# Reading substitutions in a nanobody against a DUF2019 protein

The target is a DUF2019 domain-containing protein from Hyphomicrobiales.

Target sequence: MTRTKLASMSVPQLVELFTAIGLNQYTARMGDDIAKYNRLFDEMTLVVGELQRRAGDQRSALIKLYDHPNIQVRLAAAKKTLALAPSQARQLIEAVAGSGQPVYAGDAGMCLWALDQGIFKPA

Starting nanobody, numbered sequentially along the chain: QVQLVESGGGLVQPGGSLRLSCAASGFTSIVYIMGWFRQDPGKEREFVAALIASDNELAYADSVKGRFTISRDNAKNTLYLQMNNPKPEDTAVYYCARFTRPPGSYTGPPEEYWGQGTQVTVSS

The two are predicted to dock like this:
């Protein structure tokens, strides 16, 4: 994945790519493939960075993913939009933390703790 | 038994550089966050930088952004803090920390593990 390729994509295409990466992260996480999960996170970071550099900060296009059926896609979208939609994103992260879903409840709970400690500062 | 051992502290001139290391061993709980904190005598411990272990997300205190870089070497189970262009106000004891949960634990405060600290002194 290259920045030149990302720069040529439309916002809807970048949202589709974000979603595909999140689905692959779900599979990697459930299969305990930490190396693949981390590589996919790096790719997602590039996609989010391209959305952010677009005029008007197009990360807002990820907010529609709060209703996605996959928990990894929802959680990733919420984490990446905390600076833009802090109340809505936090509510989603809280719902995941309280869901009892193994793995994801833990990730969401630690995200909330890190936010409250000032360790994680969304930008 | 769990250990975090910091190294690499010392005296540095303003505008120079220093790299801190934190070697970890004996962890059996899930590590969620690895970080660096610092403390002057008589003051509260201050956040410097952190890495979210599951996804490599990085966080920095505003006072160190652009100057310090956190990184890790998973093969060596070691966390690093690269300190570029240090200032006299960066003088402190630097601690590495890990924030963990036992398997199956999803709520409440994490377990906290701290190193013994390494002194960094930036000459004035």
């Amino acid at each position: 994945m290259t920045r030149t390729k990302l720069a040529s994509m439309s916002v809807p295409q970048l949202v589709e790519l974000f979603t595909a990466i999140g689905l692959n992260q779900y599979t990697a996480r459930m299969g305990d493939d930490i190396a693949k999960y981390n590589r996919l996170f790096d790719e997602m970071t590039l996609v989010v960075g391209e959305l952010q550099r677009r005029a008007g900060d197009q990360r807002s296009a990820l907010i529609k993913l709060y209703d996605h059926p996959n928990i990894q896609v929802r959680l990733a979208a919420a984490k990446k939009t905390l600076a833009l939609a802090p109340s809505q994103a936090r509510q989603l992260i809280e719902a995941v933390a309280g869901s009892g879903q193994p793995v994801y409840a833990g990730d969401a709970g630690m995200c909330l703790w890190a936010l409250d400690q000032g360790i994680f500062k969304p930008a | 038994q769990v250990q975090l051992v910091e190294s690499g502290g010392g005296l540095v001139q303003p505008g120079g550089s220093l790299r801190l290391s934190c070697a970890a061993s004996g962890f059996t709980s899930i590590v969620y966050i690895m970080g660096w904190f610092r403390q002057d005598p008589g003051k509260e411990r201050e956040f410097v930088a952190a890495l979210i272990a599951s996804d490599n997300e990085l966080a920095y205190a505003d006072s160190v952004k652009g100057r310090f870089t956190i990184s890790r070497d998973n093969a060596k189970n070691t966390l690093y803090l690269q300190m570029n262009n240090p200032k006299p106000e960066d003088t402190a004891v630097y601690y590495c920390a890990r924030f963990t949960r036992p398997p199956g634990s999803y709520t409440g405060p994490p377990e906290e593990y701290w190193g013994q600290g390494t002194q960094v002194t930036v000459s004035s």

All structures and binding effects described here are computed, not measured.

## D55N

Binder D55, in CDR2, rests against target F41 and forms a salt bridge with K79. Does the D55N variant lose affinity?

Result: No, predicted affinity is preserved, and the parent sequence stays. The neutral amide gives up the salt bridge but lies against target Y37 and F41, so the charge appears dispensable in this setting.

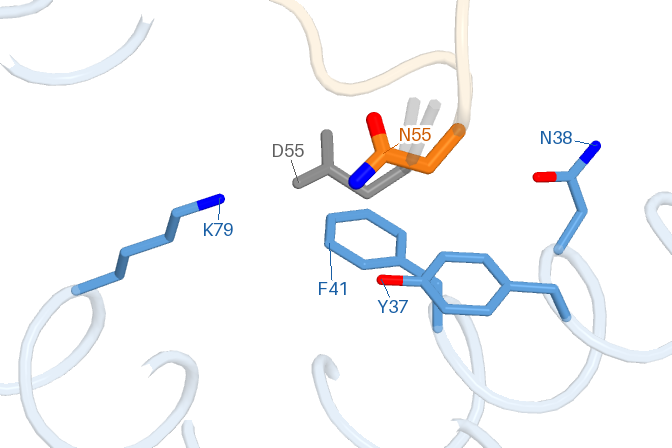
D55N beside target Y37, N38, F41 and K79, with the old side chain gray, the new one orange and the target blue. Dashes in these pictures mark polar contacts in a single prediction; the text follows the consensus of the predictions, so the two can differ.

## I33M, F99H and Y106R

Binder I33 meets target M110 and W113, binder F99 meets W113, and binder Y106 covers target P102, A105 and G106. How do I33M, F99H and Y106R affect the thermodynamic favourability of binding?

Result: It goes down in the prediction. The variant cannot be placed reliably, so its contacts are unknown. Altering three largely nonpolar contacts at once may be too disruptive.

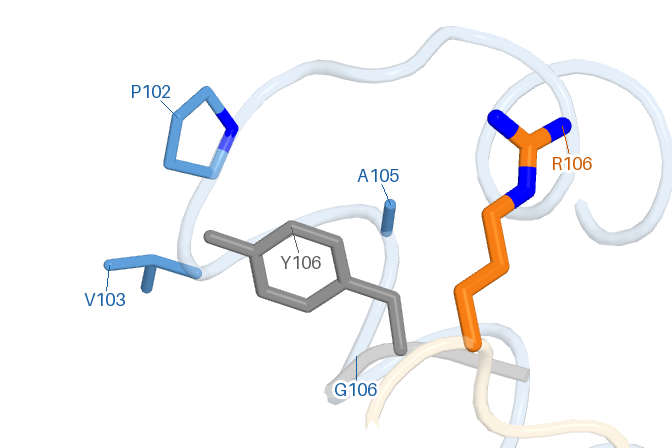
Y106R, laid onto the earlier pose, near target P102, V103, A105 and G106.

## A53G and T100E

Neither A53 in CDR2 nor T100 in CDR3 holds a steady contact with the target. Is binding lower or higher after A53G and T100E?

Result: Higher, as modelled, and this becomes the parent sequence. G53 only grazes target N38, and E100 target M110. Elsewhere, binder I30 reaches target I34, while binder Y32 and F37 lose packing. Glycine may let the loop settle differently, but the contacts do not explain the gain.

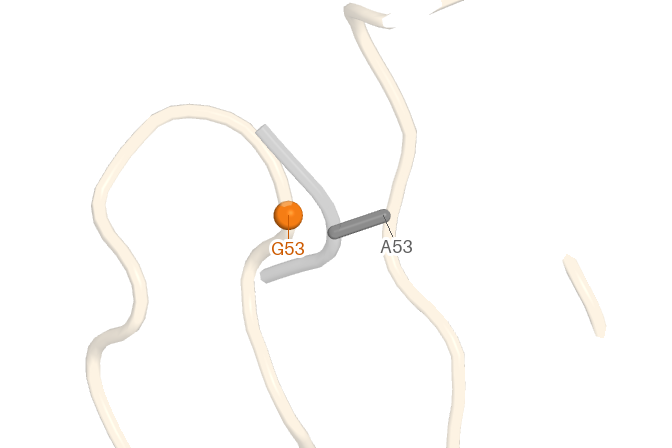
A53G, with no target residue near enough to draw.

## Y32T, E100L and Y106W

Binder Y32 and E100 brush target M110, while binder Y106 lies on target P102 and A105. What happens to affinity when Y32T, E100L and Y106W are introduced?

Result: Predicted affinity falls sharply. T32 loses touch, L100 remains marginal, and W106 merely skims target A97, A105, G106 and G109. The larger ring may sit poorly on these small residues, although the other substitutions could contribute.

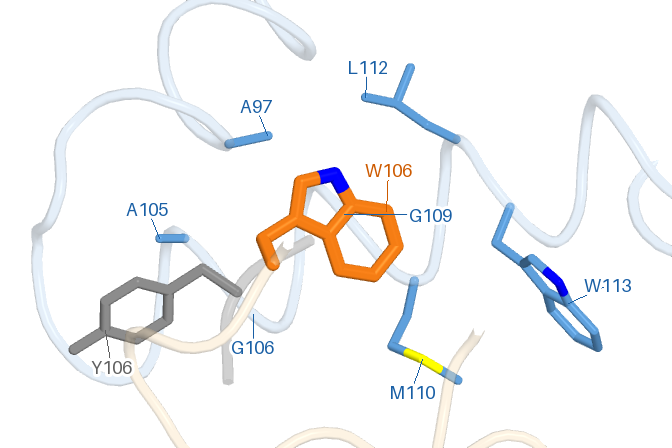
Y106W near target A97, A105, G106, G109 and W113.

## D55Y, S105G and T107S

Binder D55 touches target F41 and pairs with K79, close to the like charge of target D107. Binder S105 grazes target G106, and binder T107 has no steady partner. Does the D55Y, S105G, T107S variant lose affinity?

Result: Yes, the model predicts a loss. Y55 hydrogen-bonds to target D107 but leaves F41 and K79, while the other two positions change little. Binder S54 also loses its backbone hydrogen bond to target Y37, and binder E57 its salt bridge to K80, suggesting that the bulky ring displaces CDR2.

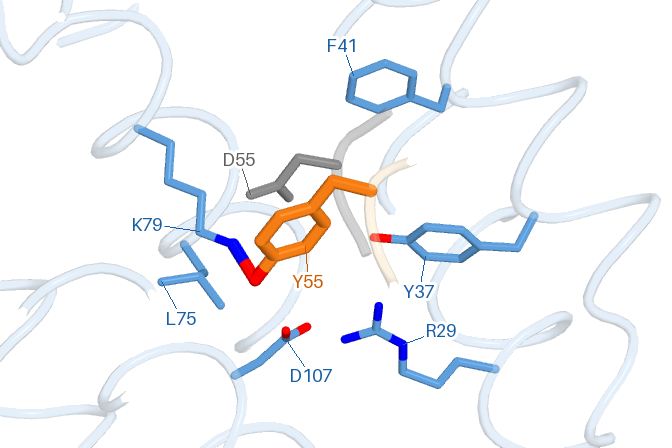
D55Y among target Y37, F41, K79 and D107.

## N56D and F99Y

Binder N56 leans on target F41 and hydrogen-bonds to D42, and binder F99 lies against target W113. How do N56D and F99Y affect the favourability of binding?

Result: It is computed to go down steeply. Both residues keep their aromatic partners, but D56 replaces the hydrogen bond with a negative charge beside target D42. Repulsion is a likely cause, though the added hydroxyl on Y99 cannot be ruled out.

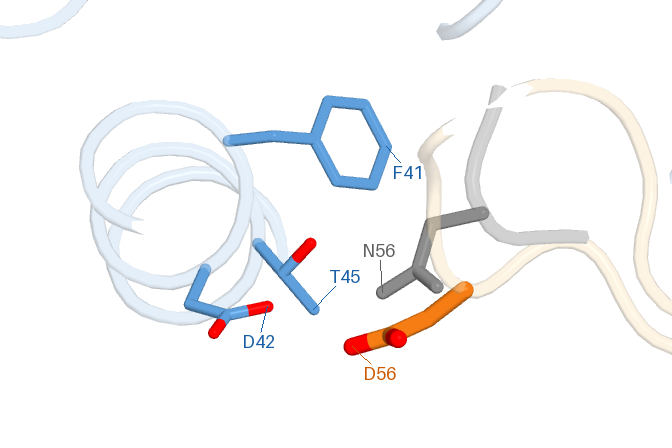
N56D near target F41, D42 and T45, with the old binder laid onto the new pose.

## S54T and Y106F

Binder S54 hydrogen-bonds to target Y37 and D107, and binder Y106 rests on target P102 and A105. Is binding lower or higher after S54T and Y106F?

Result: Neither; predicted binding is essentially the same, and the parent sequence stays. T54 only brushes target R29, Y37 and D107, while F106 sits on target G100 and A105. Unless the effects cancel, neither the serine's hydrogen bonds nor the tyrosine's hydroxyl seems essential.

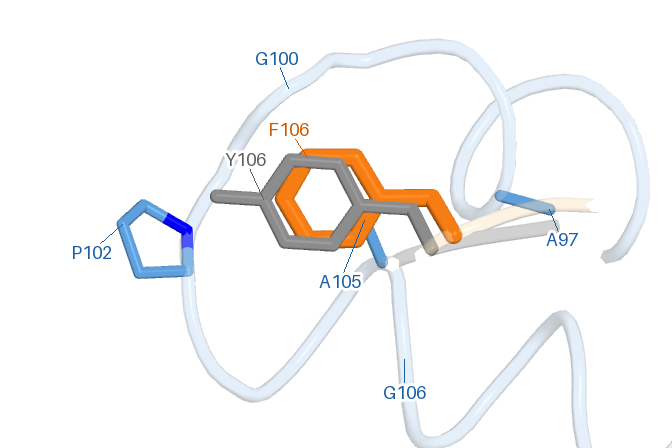
Y106F near target G100, P102, A105 and G106.

## R101G

Binder R101, in CDR3, lies against target M110. What happens to affinity when R101G removes its side chain?

Result: Modelled affinity falls. G101 hardly reaches target M110. The nonpolar stem of arginine probably supplies useful packing, and glycine may also loosen the loop.

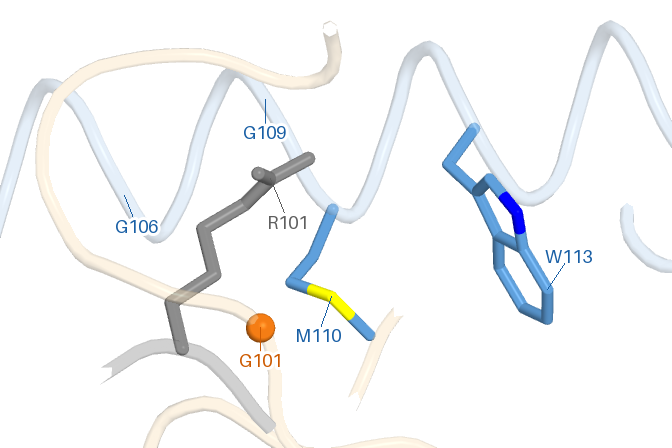
R101G near target G106, G109, M110 and W113.

## R101Y

The parent sequence still has R101 against target M110. Does the R101Y variant lose affinity?

Result: No, it gains predicted affinity and becomes the parent sequence. Y101 covers both target G109 and M110, and binder V31 and Y106 gain contact with target G106. A flat ring can approach a helix closely where glycine leaves it exposed. Together with R101G, this suggests the position rewards surface coverage more than charge.

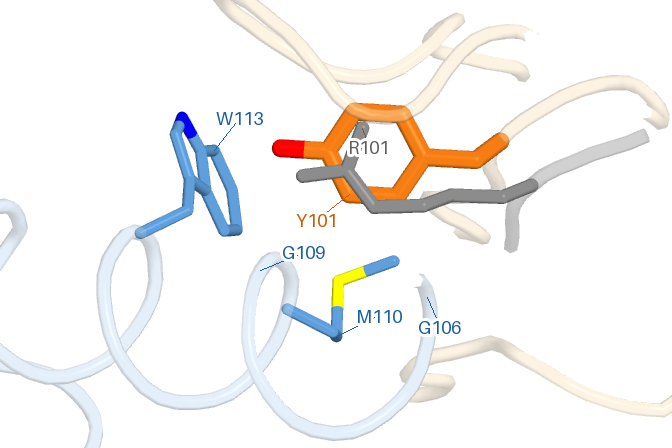
R101Y near target G106, G109, M110 and W113.

## Y32W and A50F

Binder Y32 has only glancing contact with target M110, as does binder A50 with target I119. How do Y32W and A50F affect the favourability of binding?

Result: The prediction has it going down. W32 remains peripheral, while F50 now presses against target I119. The contacts do not account for the loss, though either larger ring might crowd the binder's own loops.

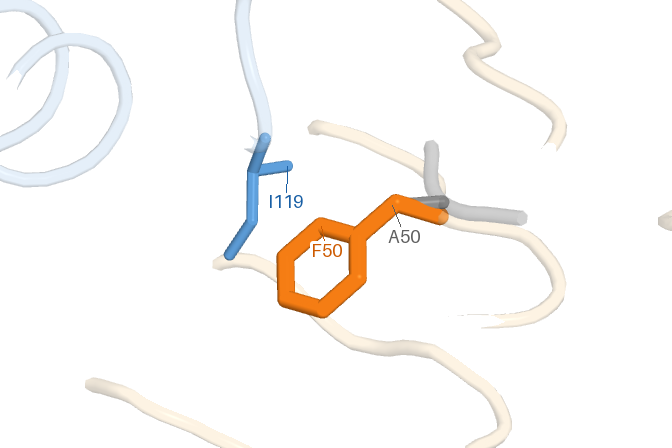
A50F beside target I119.

## F99K and P110Y

Binder F99 meets target W113, and binder P110 fits against target M110 and W113. Is binding lower or higher after F99K and P110Y?

Result: Much lower, by prediction. K99 reaches target M110 and W113, but Y110 only skims W113, and binder Y101 slips off target G109. Placing a charge on this nonpolar patch and removing a loop-stiffening proline are both plausible costs.

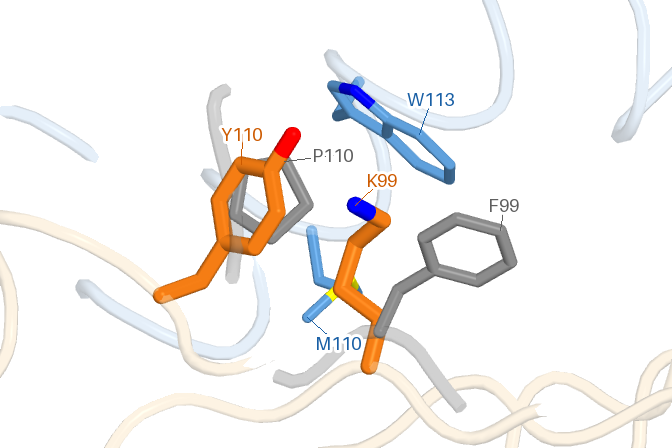
P110Y and F99K beside target M110 and W113.

## N56D and Y106M

Binder N56 now contacts target N38 and F41, and binder Y106 covers target A105 and G106. What happens to affinity when N56D and Y106M are introduced?

Result: Computed affinity falls. M106 keeps both partners, whereas D56 leaves F41 and scarcely meets N38. Both variants containing N56D fare poorly, which points toward the aspartate without isolating it.

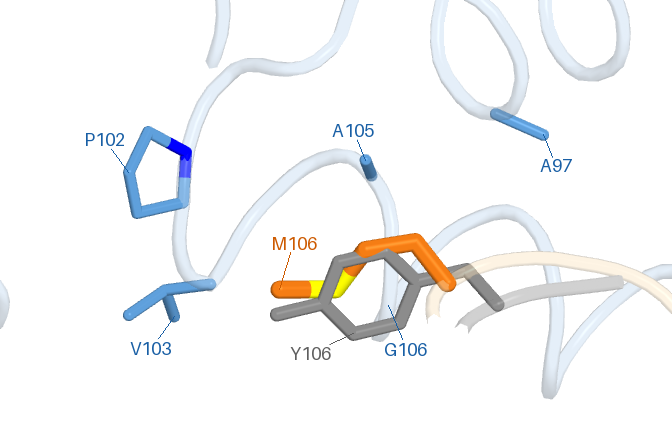
Y106M near target P102, V103, A105 and G106.

## S54K and P109L

Binder S54 now just brushes target R29, Y37 and N38, and binder P109 grazes target W113. Does the S54K, P109L variant lose affinity?

Result: Yes, and the predicted loss is large. K54 lies along target Y37, L109 stays marginal, and binder Y101 loses target G109. Lysine may be unwelcome near the positive R29, or CDR3 may need its proline to hold shape.

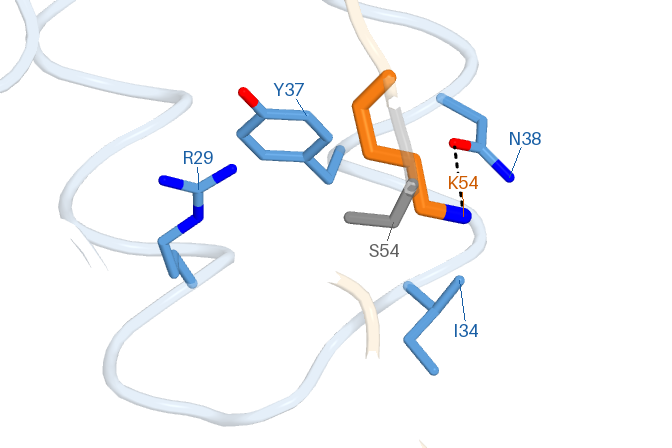
S54K among target R29, I34, Y37 and N38.

## S54I

Binder S54 remains in loose contact with target R29, Y37 and N38. How does S54I affect the favourability of binding?

Result: It goes up greatly in the model, making this the parent sequence. I54 nestles among target R29, Y37, V103, Y104 and D107, with a backbone hydrogen bond to D107. Binder V31 also gains target D107, and binder I52 gains A114. A branched hydrocarbon seems to fill a hollow that serine and threonine are too small or polar to occupy well.

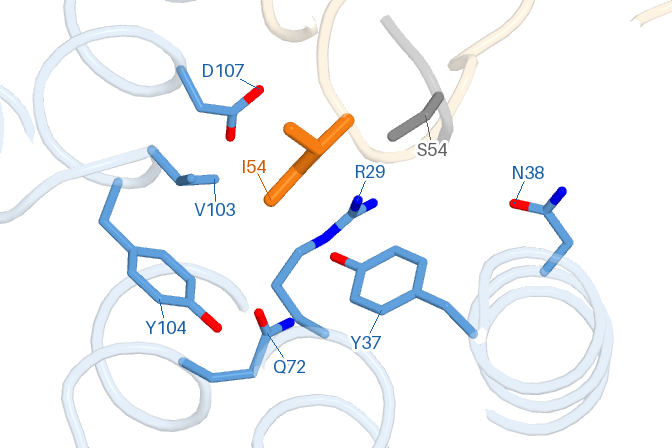
S54I among target R29, Y37, V103, Y104 and D107.

## V31I, I54S and Y106H

Binder V31 touches target V103, G106 and D107, binder I54 occupies its hollow, and binder Y106 covers target A105 and G106. Is binding lower or higher after V31I, I54S and Y106H?

Result: Lower, as predicted by the model. I31 shifts from target V103 toward M110, and H106 hydrogen-bonds to the backbone of target A97. S54 keeps only light contacts, and binder I52 loses target A114 and I119. Given the effect of S54I alone, reversing it is the likeliest cause.

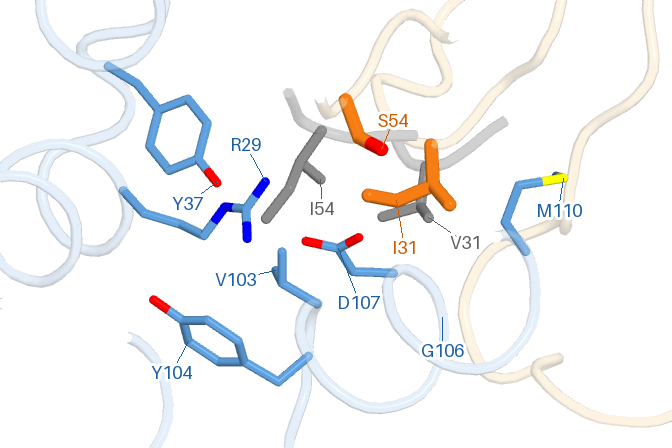
I54S and V31I near target R29, Y37, V103, G106, D107 and M110.

## A50M and I54H

Binder A50 grazes target I119, while binder I54 sits between target R29, Y37, V103, Y104 and D107. What happens to affinity when A50M and I54H are introduced?

Result: Predicted affinity falls markedly. M50 meets target I119, but binder I52 loses both I119 and A114. H54 hydrogen-bonds to target R29 and D32 while abandoning V103, Y104 and D107. These polar contacts apparently cannot replace the nonpolar fit, though added bulk at position 50 may also matter.

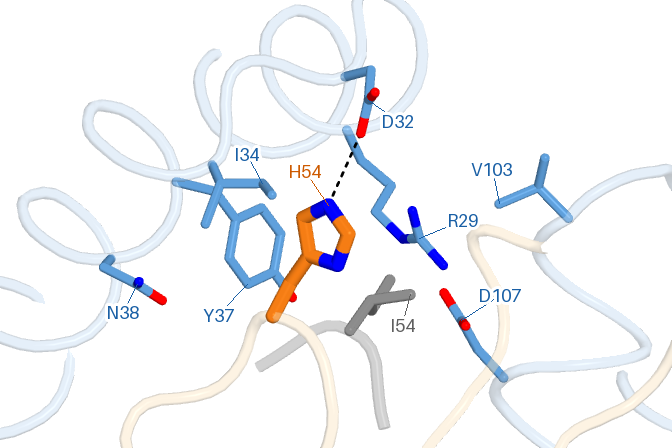
I54H near target R29, D32, I34, Y37, V103 and D107.

## I52M and D55E

Binder I52 spans target A114, I119 and F120. Binder D55 hydrogen-bonds to target Y37, touches F41 and pairs with K79. Does the I52M, D55E variant lose affinity?

Result: Yes, modelled affinity is lost. E55 retains those partners, but M52 loses target A114, and binder V31 and I54 both leave target V103. The longer side chains may nudge the loops out of their close fit.

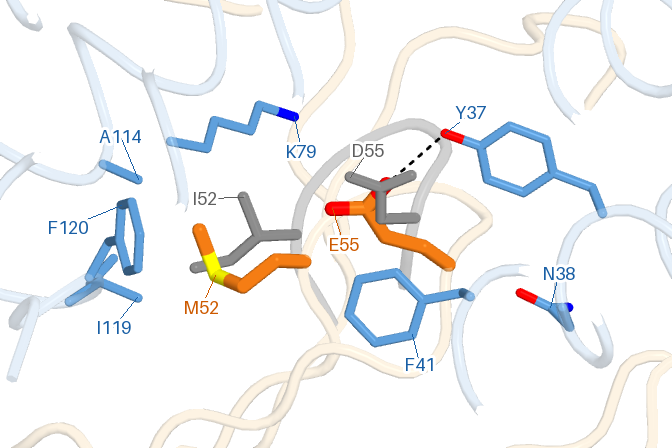
D55E and I52M near target Y37, F41, K79, A114, I119 and F120.

## Y32H, L58P and Y106H

Binder Y32 brushes target M110, binder L58 has no steady target contact, and binder Y106 covers target A105 and G106. How do Y32H, L58P and Y106H affect the favourability of binding?

Result: It goes up in the prediction, and all three are kept. Their contacts are essentially unchanged, so the gain has no clear explanation. Binder D55 no longer sits close to the negative target D107, and proline may steady CDR2, but no single substitution can take credit.

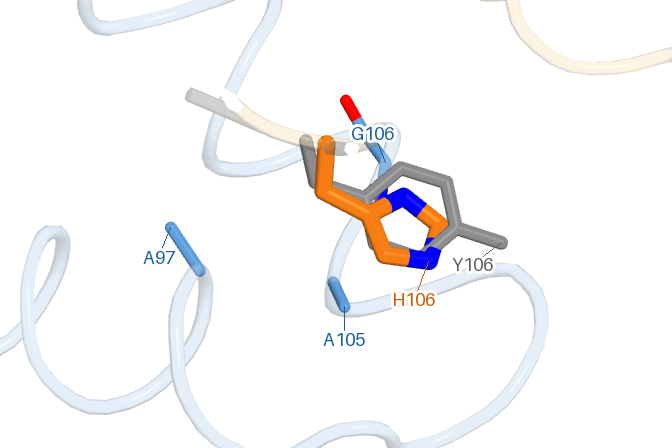
Y106H near target A97, A105 and G106.

## What this target wants from a binder

The best design carries Y32H, A53G, S54I, L58P, T100E, R101Y and Y106H. It is predicted to bind far better than the starting nanobody, with a confidently modelled interface.

Final sequence: QVQLVESGGGLVQPGGSLRLSCAASGFTSIVHIMGWFRQDPGKEREFVAALIGIDNEPAYADSVKGRFTISRDNAKNTLYLQMNNPKPEDTAVYYCARFEYPPGSHTGPPEEYWGQGTQVTVSS

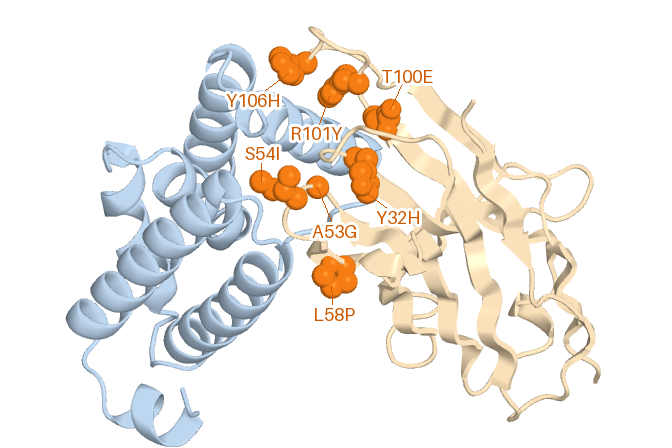
The final complex, with the target pale blue, the binder pale orange and the changed side chains as orange spheres.

The predictions favor close, mostly nonpolar packing. The clearest preferences are isoleucine at binder position 54, among target R29, Y37, V103, Y104 and D107, and tyrosine at 101, covering target G109 and M110 and hydrogen-bonding to the G109 backbone.

They also favor keeping binder I33, F99 and P110 around target W113, binder V31 against target V103, G106 and D107, and binder I52 against target A114, I119 and F120. Binder position 106 accommodates a single ring over target A105. Binder D55 and E57 pair with target K79 and K80, although asparagine serves about as well at 55 in the starting design.

The predictions disfavor glycine at binder position 101. More tentatively, since these substitutions come in combinations, they argue against lysine or histidine at 54, longer side chains at 55, aspartate at 56, bulk at 50, tryptophan or arginine at 106, and replacing the prolines at 109 and 110.